The target is a DUF192 domain-containing protein from Roseibium aggregatum: MAAGGEIPLPTEDLTIATEKGPQQFTVEVAATDEQKAKGLMFRERMALNQGMLFLFQAAGERYFWMKNTPLSLDIIFIDDRGSIISIAEGTTPYSETVIPSQGAAKYVLELLAGTSRRLGIKPGDQVQSSSIK

The starting binder is a nanobody, numbered sequentially along its chain: QVQLVESGGGLVQAGGSLRLSCAASGSVSRIYIMGWYRQAPGKQRDFLAVISRGGSASYADSVKGRFTISRDNAKNTAYLQMNSLKVEDTAVYYCAASRAPPLSIEYWGQGTQVTVSS

Co-folded model of the target and the binder:
């Protein structure tokens, strides 16, 4: 059966180890520069257990924004060991205000706004998936 | 290639003010973000402030209300106005520059010392 005119992003299971126990998500993976630049732009819906994981080749200071992004998100910055460095909670849709990682991040995880508070996700928590060792 | 040169550091009494400058040169057309960080002896480098080409700024909680970042795009220069300085603000202050999110390339200056005496 022939696919449509676009190739969807790959997905993978992702777990965050929190004080409330493991929290599981199914995340789209943005690995190329084009995929990362688009991110969740123009996305109007996302399930509570879904998100997007951004992969970088090396740890470094990361700068994100909500340009063209209708969903309010929690932006979670993750170091090269899979540990959460910082969380920008409840980001403003469409804002071009720059959001820094405030530390060397190799991965960035975007979830629906409020997810971090609801599930007790905090800096220092360990994130695991096939793309994060 | 981008070079960043900080200036304006020095010794200042607690409660005083200091203004840092960071001049960018080289391939500056690619710079979207300029920012300031600092590193105190024995500590990790801390984020302080970032400003976009359009003038939108973000600050670390520890410096909100005391520090102000600004930029002059014509001069490719960013500034950090530091007021109500405290002894704990003593550090080497670094300028940073990057491309637009999330495809940024990060550049660092060599740093300028700020020492706040009691």
């Amino acid at each position: 059966m022939a696919a449509g005119g676009e190739i969807p992003l790959p997905t993978e299971d992702l777990t965050i180890a929190t004080e409330k126990g493991p929290q599981q998500f199914t995340v789209e993976v943005a690995a190329t520069d084009e995929q990362k630049a688009k991110g969740l732009m123009f996305r109007e819906r996302m399930a509570l257990n879904q998100g997007m994981l951004f992969l970088f080749q090396a740890a470094g200071e990361r700068y994100f924004w909500m340009k063209n992004t209708p969903l309010s998100l929690d932006i979670i910055f993750i170091d090269d060991r899979g540990s959460i460095i910082s969380i920008a909670e409840g980001t403003t849709p469409y804002s071009e205000t720059v959001i820094p990682s405030q530390g060397a991040a190799k991965y960035v995880l975007e979830l629906l706004a409020g997810t971090s508070r609801r599930l007790g996700i905090k800096p220092g928590d360990q994130v695991q998936s096939s793309s994060i060792k | 290639q981008v070079q960043l040169v900080e200036s304006g550091g020095g010794l200042v009494q607690a409660g005083g003010s200091l203004r840092l400058s960071c001049a960018a040169s080289g391939s500056v057309s690619r710079i979207y973000i300029m920012g300031w960080y600092r590193q105190a002896p024995g500590k990790q480098r801390d984020f302080l402030a970032v400003i976009s080409r359009g003038g939108s700024a973000s600050y670390a909680d520890s410096v909100k209300g005391r520090f102000t970042i600004s930029r002059d795009n014509a001069k490719n220069t960013a500034y950090l106005q530091m007021n109500s300085l405290k002894v704990e603000d003593t550090a080497v202050y670094y300028c940073a520059a990057s491309r637009a999110p999330p495809l940024s390339i990060e550049y660092w200056g060599q740093g300028t010392q700020v020492t706040v005496s009691s």

The site is mostly loops, including target residues E61 to W65, T97, V98, P100 and Q102, with K36 and A37 on a helix. The binder meets it with all three CDRs and framework residues Y37 and F47. All structures and binding effects here are computed predictions, not experimental findings.

The first variant, I33->V + P102->A, is predicted to weaken binding greatly. In the starting design, binder I33 in CDR1 rests on target Y63 and V98, and binder P102 in CDR3 on target K36, A37 and F64. Both replacements are smaller, and alanine also frees the backbone. No reliable binding arrangement emerges, and either change could be responsible.

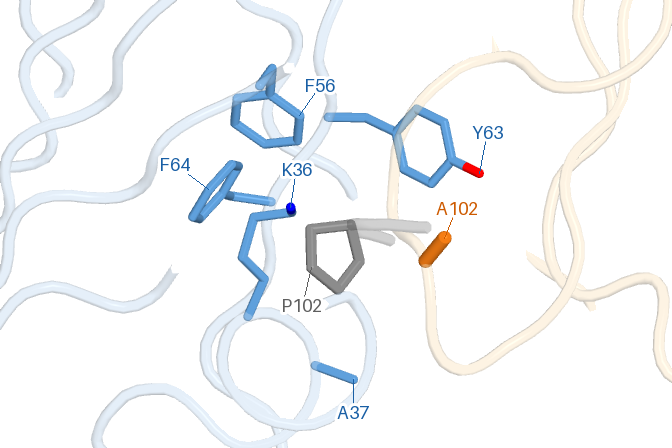
P102->A near target K36, A37 and F64, with the old side chain gray, the new one orange and target residues blue. Each close-up shows one of several predicted models, with close polar atoms joined by dashes; some don't hold up in repeat predictions, and the text doesn't count them.

E106->D is expected to reduce affinity. Neither acid holds a steady target contact from this CDR3 position, so the effect is probably indirect. Binder P101 trades target Y63 and F64 for A37, binder P102 picks up target Y63 and W65, and binder Y37 loses its hydrogen bond to target E61.

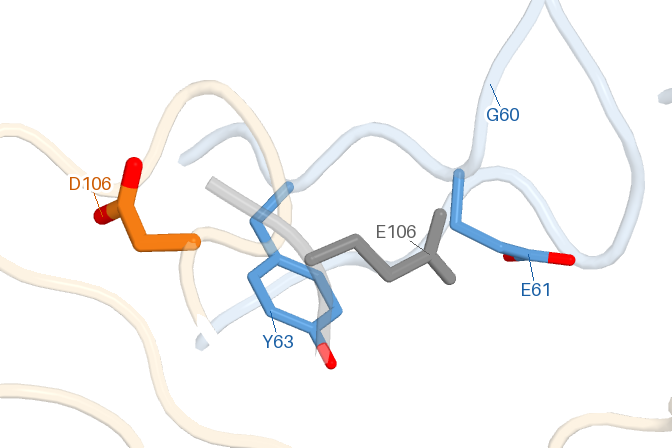
E106->D near target G60, E61 and Y63.

Y32->F + A100->E is predicted to boost binding, and becomes the working design. In CDR1, binder F32 lies against target W65 just as tyrosine did. In CDR3, binder A100 only grazed W65, whereas the longer glutamate packs against it. Fuller coverage of the tryptophan may explain the gain, though the changes are not tested separately.

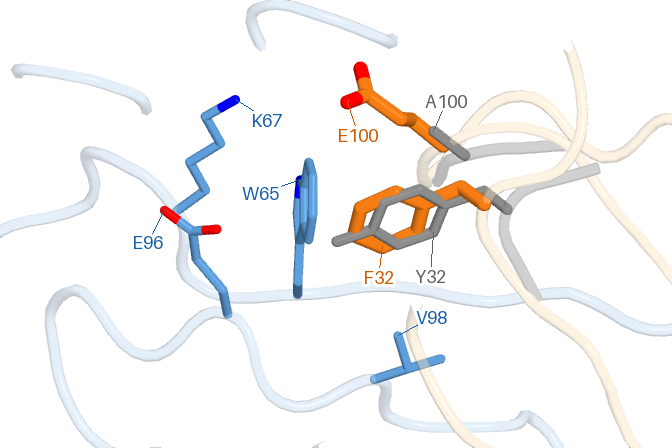
Y32->F + A100->E near target W65 and K67.

For P102->M + E106->F, the predicted effect is strongly negative. Methionine replaces the rigid ring that sits on target K36, A37 and F64. Phenylalanine removes binder E106, which in the working design touches target E61 and hydrogen-bonds to its backbone, something a phenyl ring cannot do. The variant finds no dependable placement.

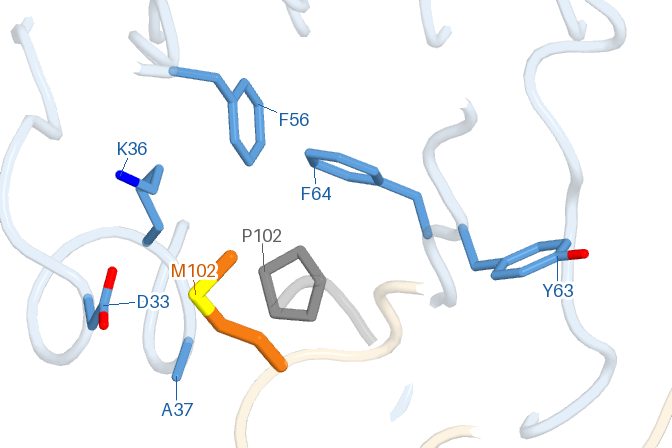
P102->M near target K36, A37 and F64.

L103->W is predicted to destabilize the complex severely. Binder L103, in CDR3, leans on target D33; with tryptophan, that contact gives way to a backbone-to-backbone hydrogen bond with target Y63. The large ring may be hard to accommodate, but the contacts alone do not explain so great a loss.

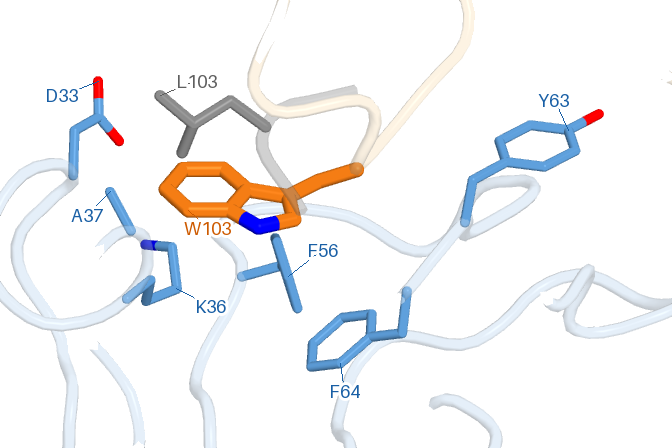
L103->W near target D33, K36 and Y63.

P101->I + S104->Y is expected to reduce affinity sharply. Binder P101 nestles against target Y63, F64 and W65, and proline's ring is a good partner for aromatic faces. Binder S104 hydrogen-bonds to the backbone of target E61. With bulkier residues at both CDR3 positions, no convincing complex forms, perhaps because the loop no longer fits.

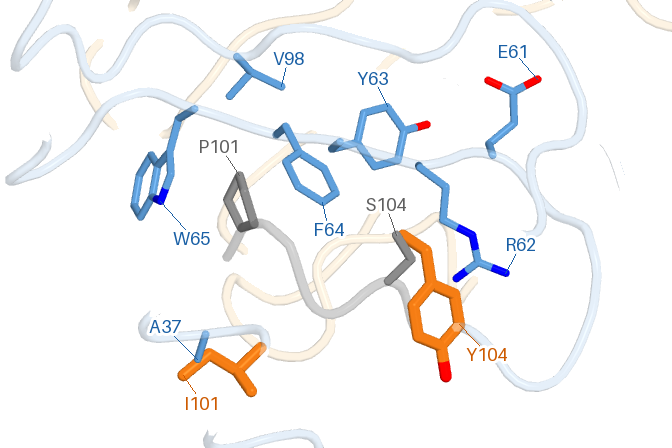
P101->I + S104->Y, laid onto the earlier design's pose, near target E61 to W65.

S98->T + L103->R leaves predicted binding about the same. In CDR3, binder T98 retains serine's contact with target Y63. Binder R103 gives up leucine's contact with target D33 and pairs its backbone with that of Y63. Tryptophan made the same bond, so that bond does not by itself decide the outcome.

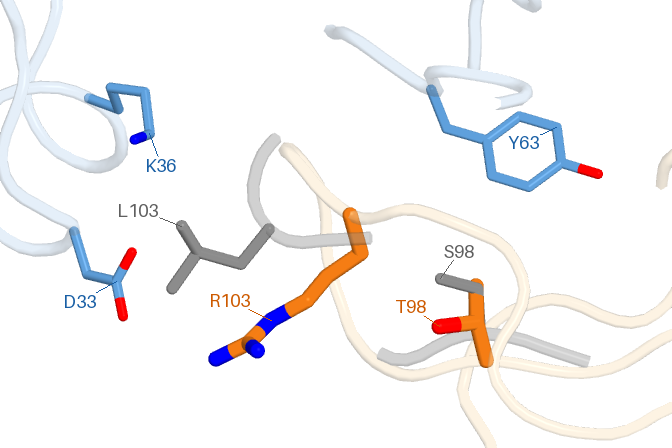
S98->T + L103->R near target D33, K36 and Y63.

S98->T alone is predicted to diminish binding greatly. Here threonine has no stable contact with the target, whereas serine sat against target Y63. Its extra methyl group may disturb a close fit, and R103 apparently offset that cost in the previous variant.

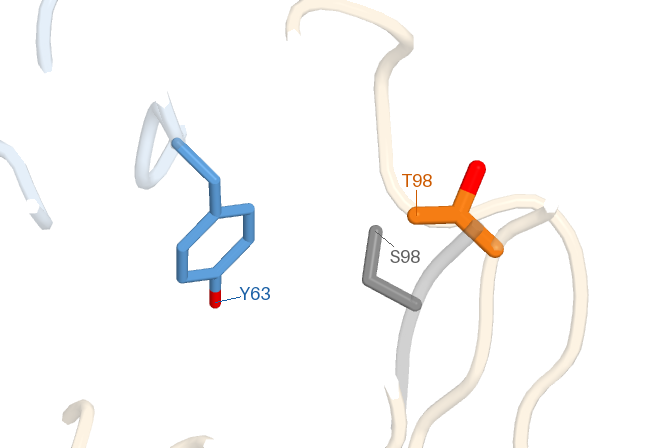
S98->T near target Y63.

With E100->D, the predicted effect is large and negative. The charge is unchanged, but the side chain that packed on target W65 is a carbon shorter, and the binder has no well-defined position. Reach alone cannot explain this, since the still shorter alanine was tolerated at the start. A charge held nearer the backbone may suit this spot poorly.

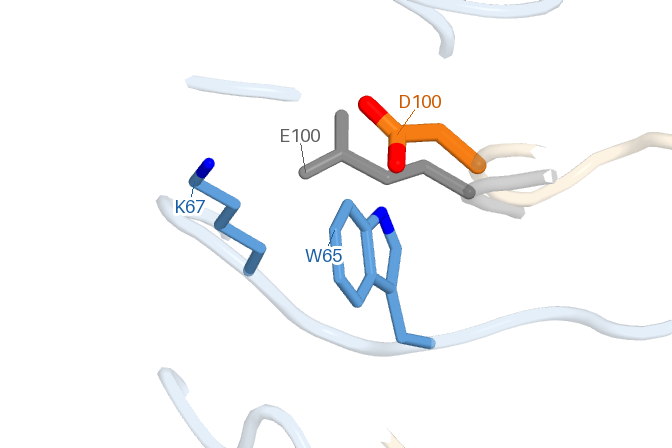
E100->D near target W65 and K67.

P101->Y + P102->Y is predicted to destabilize the complex drastically. Together, these binder prolines cover target K36, A37 and Y63 through W65. The tyrosine variant yields no credible binding mode, plausibly because it both adds bulk and removes the loop's backbone constraints.

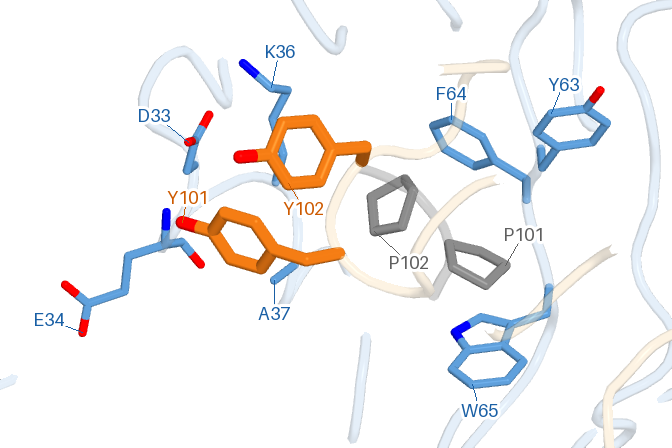
P101->Y + P102->Y, laid onto the earlier design's pose, near target K36, A37 and Y63 to W65.

L103->E is expected to make little difference to affinity. Leucine's contact with target D33 disappears, and glutamate merely brushes target E61, R62 and Y63. The D33 contact therefore seems dispensable. The working design keeps leucine.

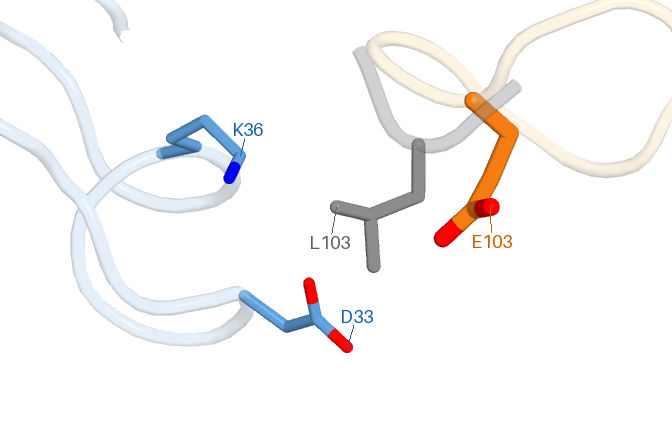
L103->E near target D33 and K36.

S52->G is predicted to strengthen binding, and is carried forward. This CDR2 position only skims target V98, both before and after, so the contacts offer no explanation. Glycine may give the neighbouring binder residues more room to settle.

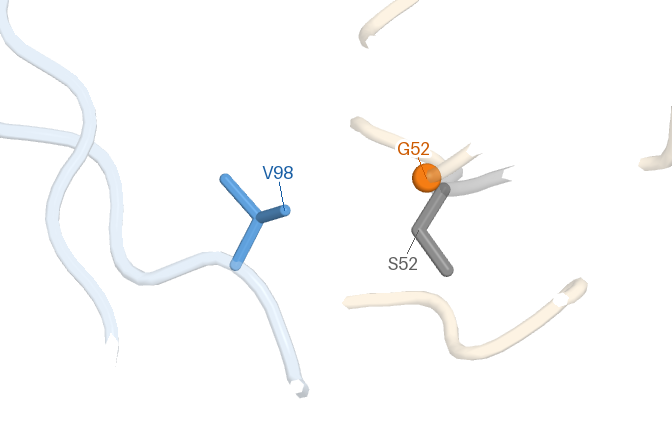
S52->G near target V98.

S56->G + S104->D is predicted to weaken binding. In CDR2, glycine forfeits the contact of binder S56 with target T97. Binder S104, now only lightly touching target E61 and R62, becomes an aspartate that forms a salt bridge with R62. Exposed salt bridges often repay little of the cost of shedding water, and this one does not rescue the pair.

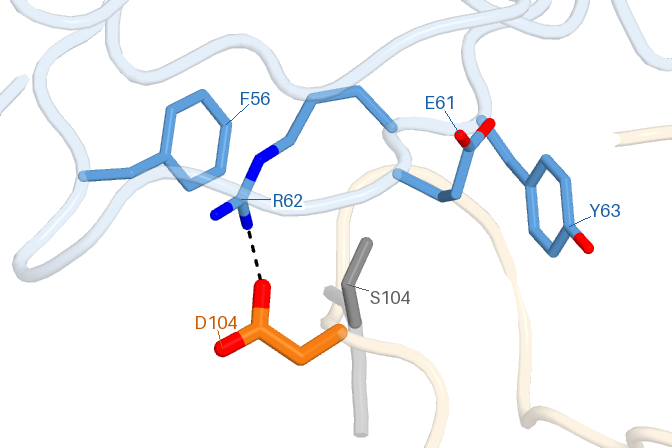
S104->D near target E61, R62 and Y63.

S104->G + I105->V is expected to enhance affinity, and both changes enter the working design. Binder G104 still touches the target only lightly, but V105 packs against target E61 and Y63, where isoleucine had no lasting contact. Binder L103 leaves target D33 and makes the backbone hydrogen bond with Y63, while binder Y37 loses its hydrogen bond to E61. The smaller pair may let CDR3 lie closer to the target loop.

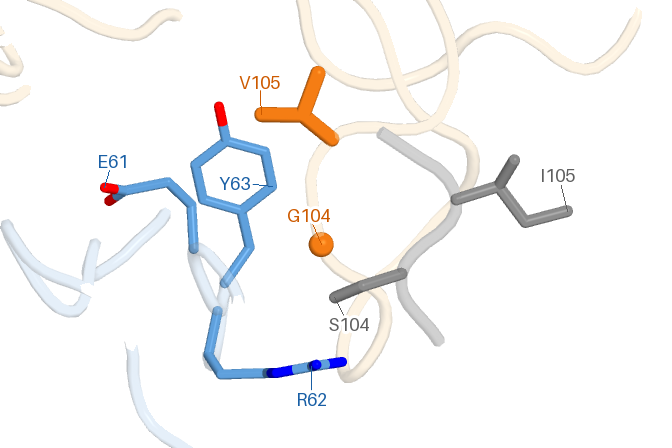
S104->G + I105->V near target E61, R62 and Y63.

The predicted effect of G52->V + Y59->F, both in CDR2, is negative. Valine packs on target V98, which glycine hardly reached, and phenylalanine loses tyrosine's faint contact with target Q102. Binder V105 gains a backbone hydrogen bond with target E61, but binder V50 comes off target P100 and binder S56 off target T97. Filling position 52 may push its neighbours away, although F59 could contribute.

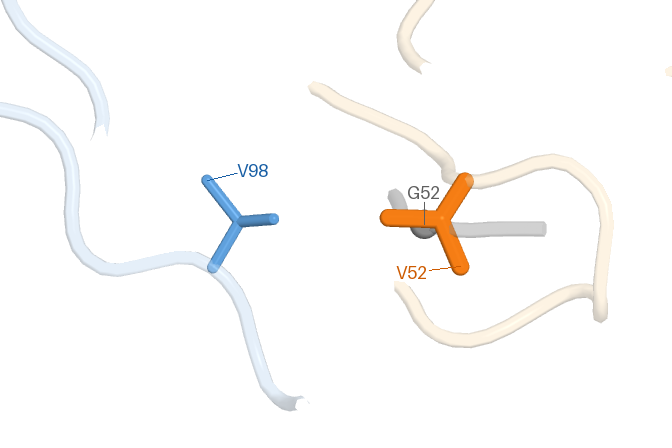
G52->V near target V98.

S98->M + G104->W is predicted to diminish binding severely. Methionine replaces the small serine against target Y63, and tryptophan replaces the glycine beside target E61, R62 and Y63. No trustworthy arrangement remains, which is consistent with crowding at either position.

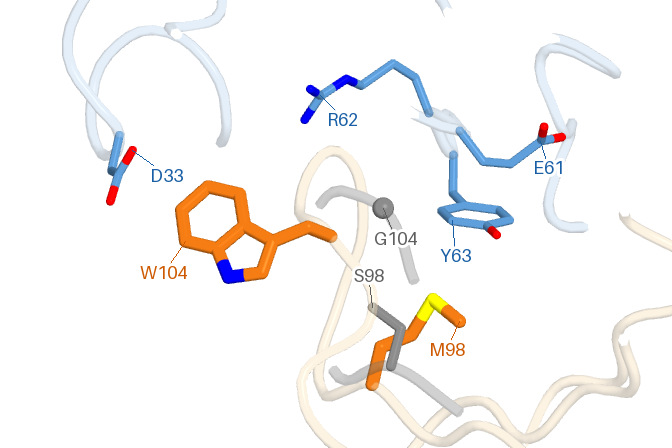
S98->M + G104->W near target E61, R62 and Y63.

The best design overall carries Y32->F + S52->G + A100->E + S104->G + I105->V. Its modelled interface is confident, and it is predicted to bind far more strongly than the starting design: QVQLVESGGGLVQAGGSLRLSCAASGSVSRIFIMGWYRQAPGKQRDFLAVIGRGGSASYADSVKGRFTISRDNAKNTAYLQMNSLKVEDTAVYYCAASREPPLGVEYWGQGTQVTVSS

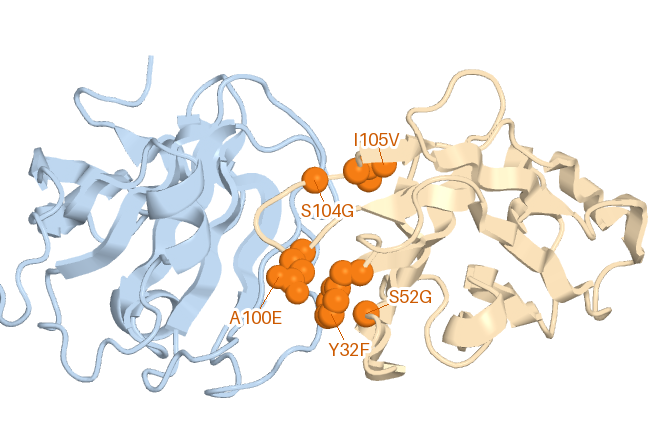
The whole final complex, with the target pale blue, the binder pale orange and side chains that differ from the start as orange spheres.

The predictions favor a binder that closely covers the target's aromatic stretch, Y63 to W65. Target Y63 is the hub, packed by binder I33, V50, S98, P101 and V105 and hydrogen-bonded by binder Y37 and the backbone of L103. Target W65 suits an aromatic ring at binder position 32 and glutamate at 100. Rigid, compact prolines at binder positions 101 and 102 cover that stretch and target K36 and A37; every variant replacing either fares much worse, though always with another change present.

Along target T97 to Q102, the favored designs keep the hydrophobic binder residues I33, F47 and V50, with S56 against target T97 and S58 hydrogen-bonded to the backbone of target V98. Elsewhere on the binder, the predictions favor small residues: glycine at 52, serine at 98, and glycine with valine at 104 and 105. Binder position 103 tolerates leucine or glutamate, and arginine alongside T98. They argue against large aromatics at binder positions 101 to 104, against shortening E100 or E106 to aspartate, and against gaining a new contact at the cost of the surrounding fit.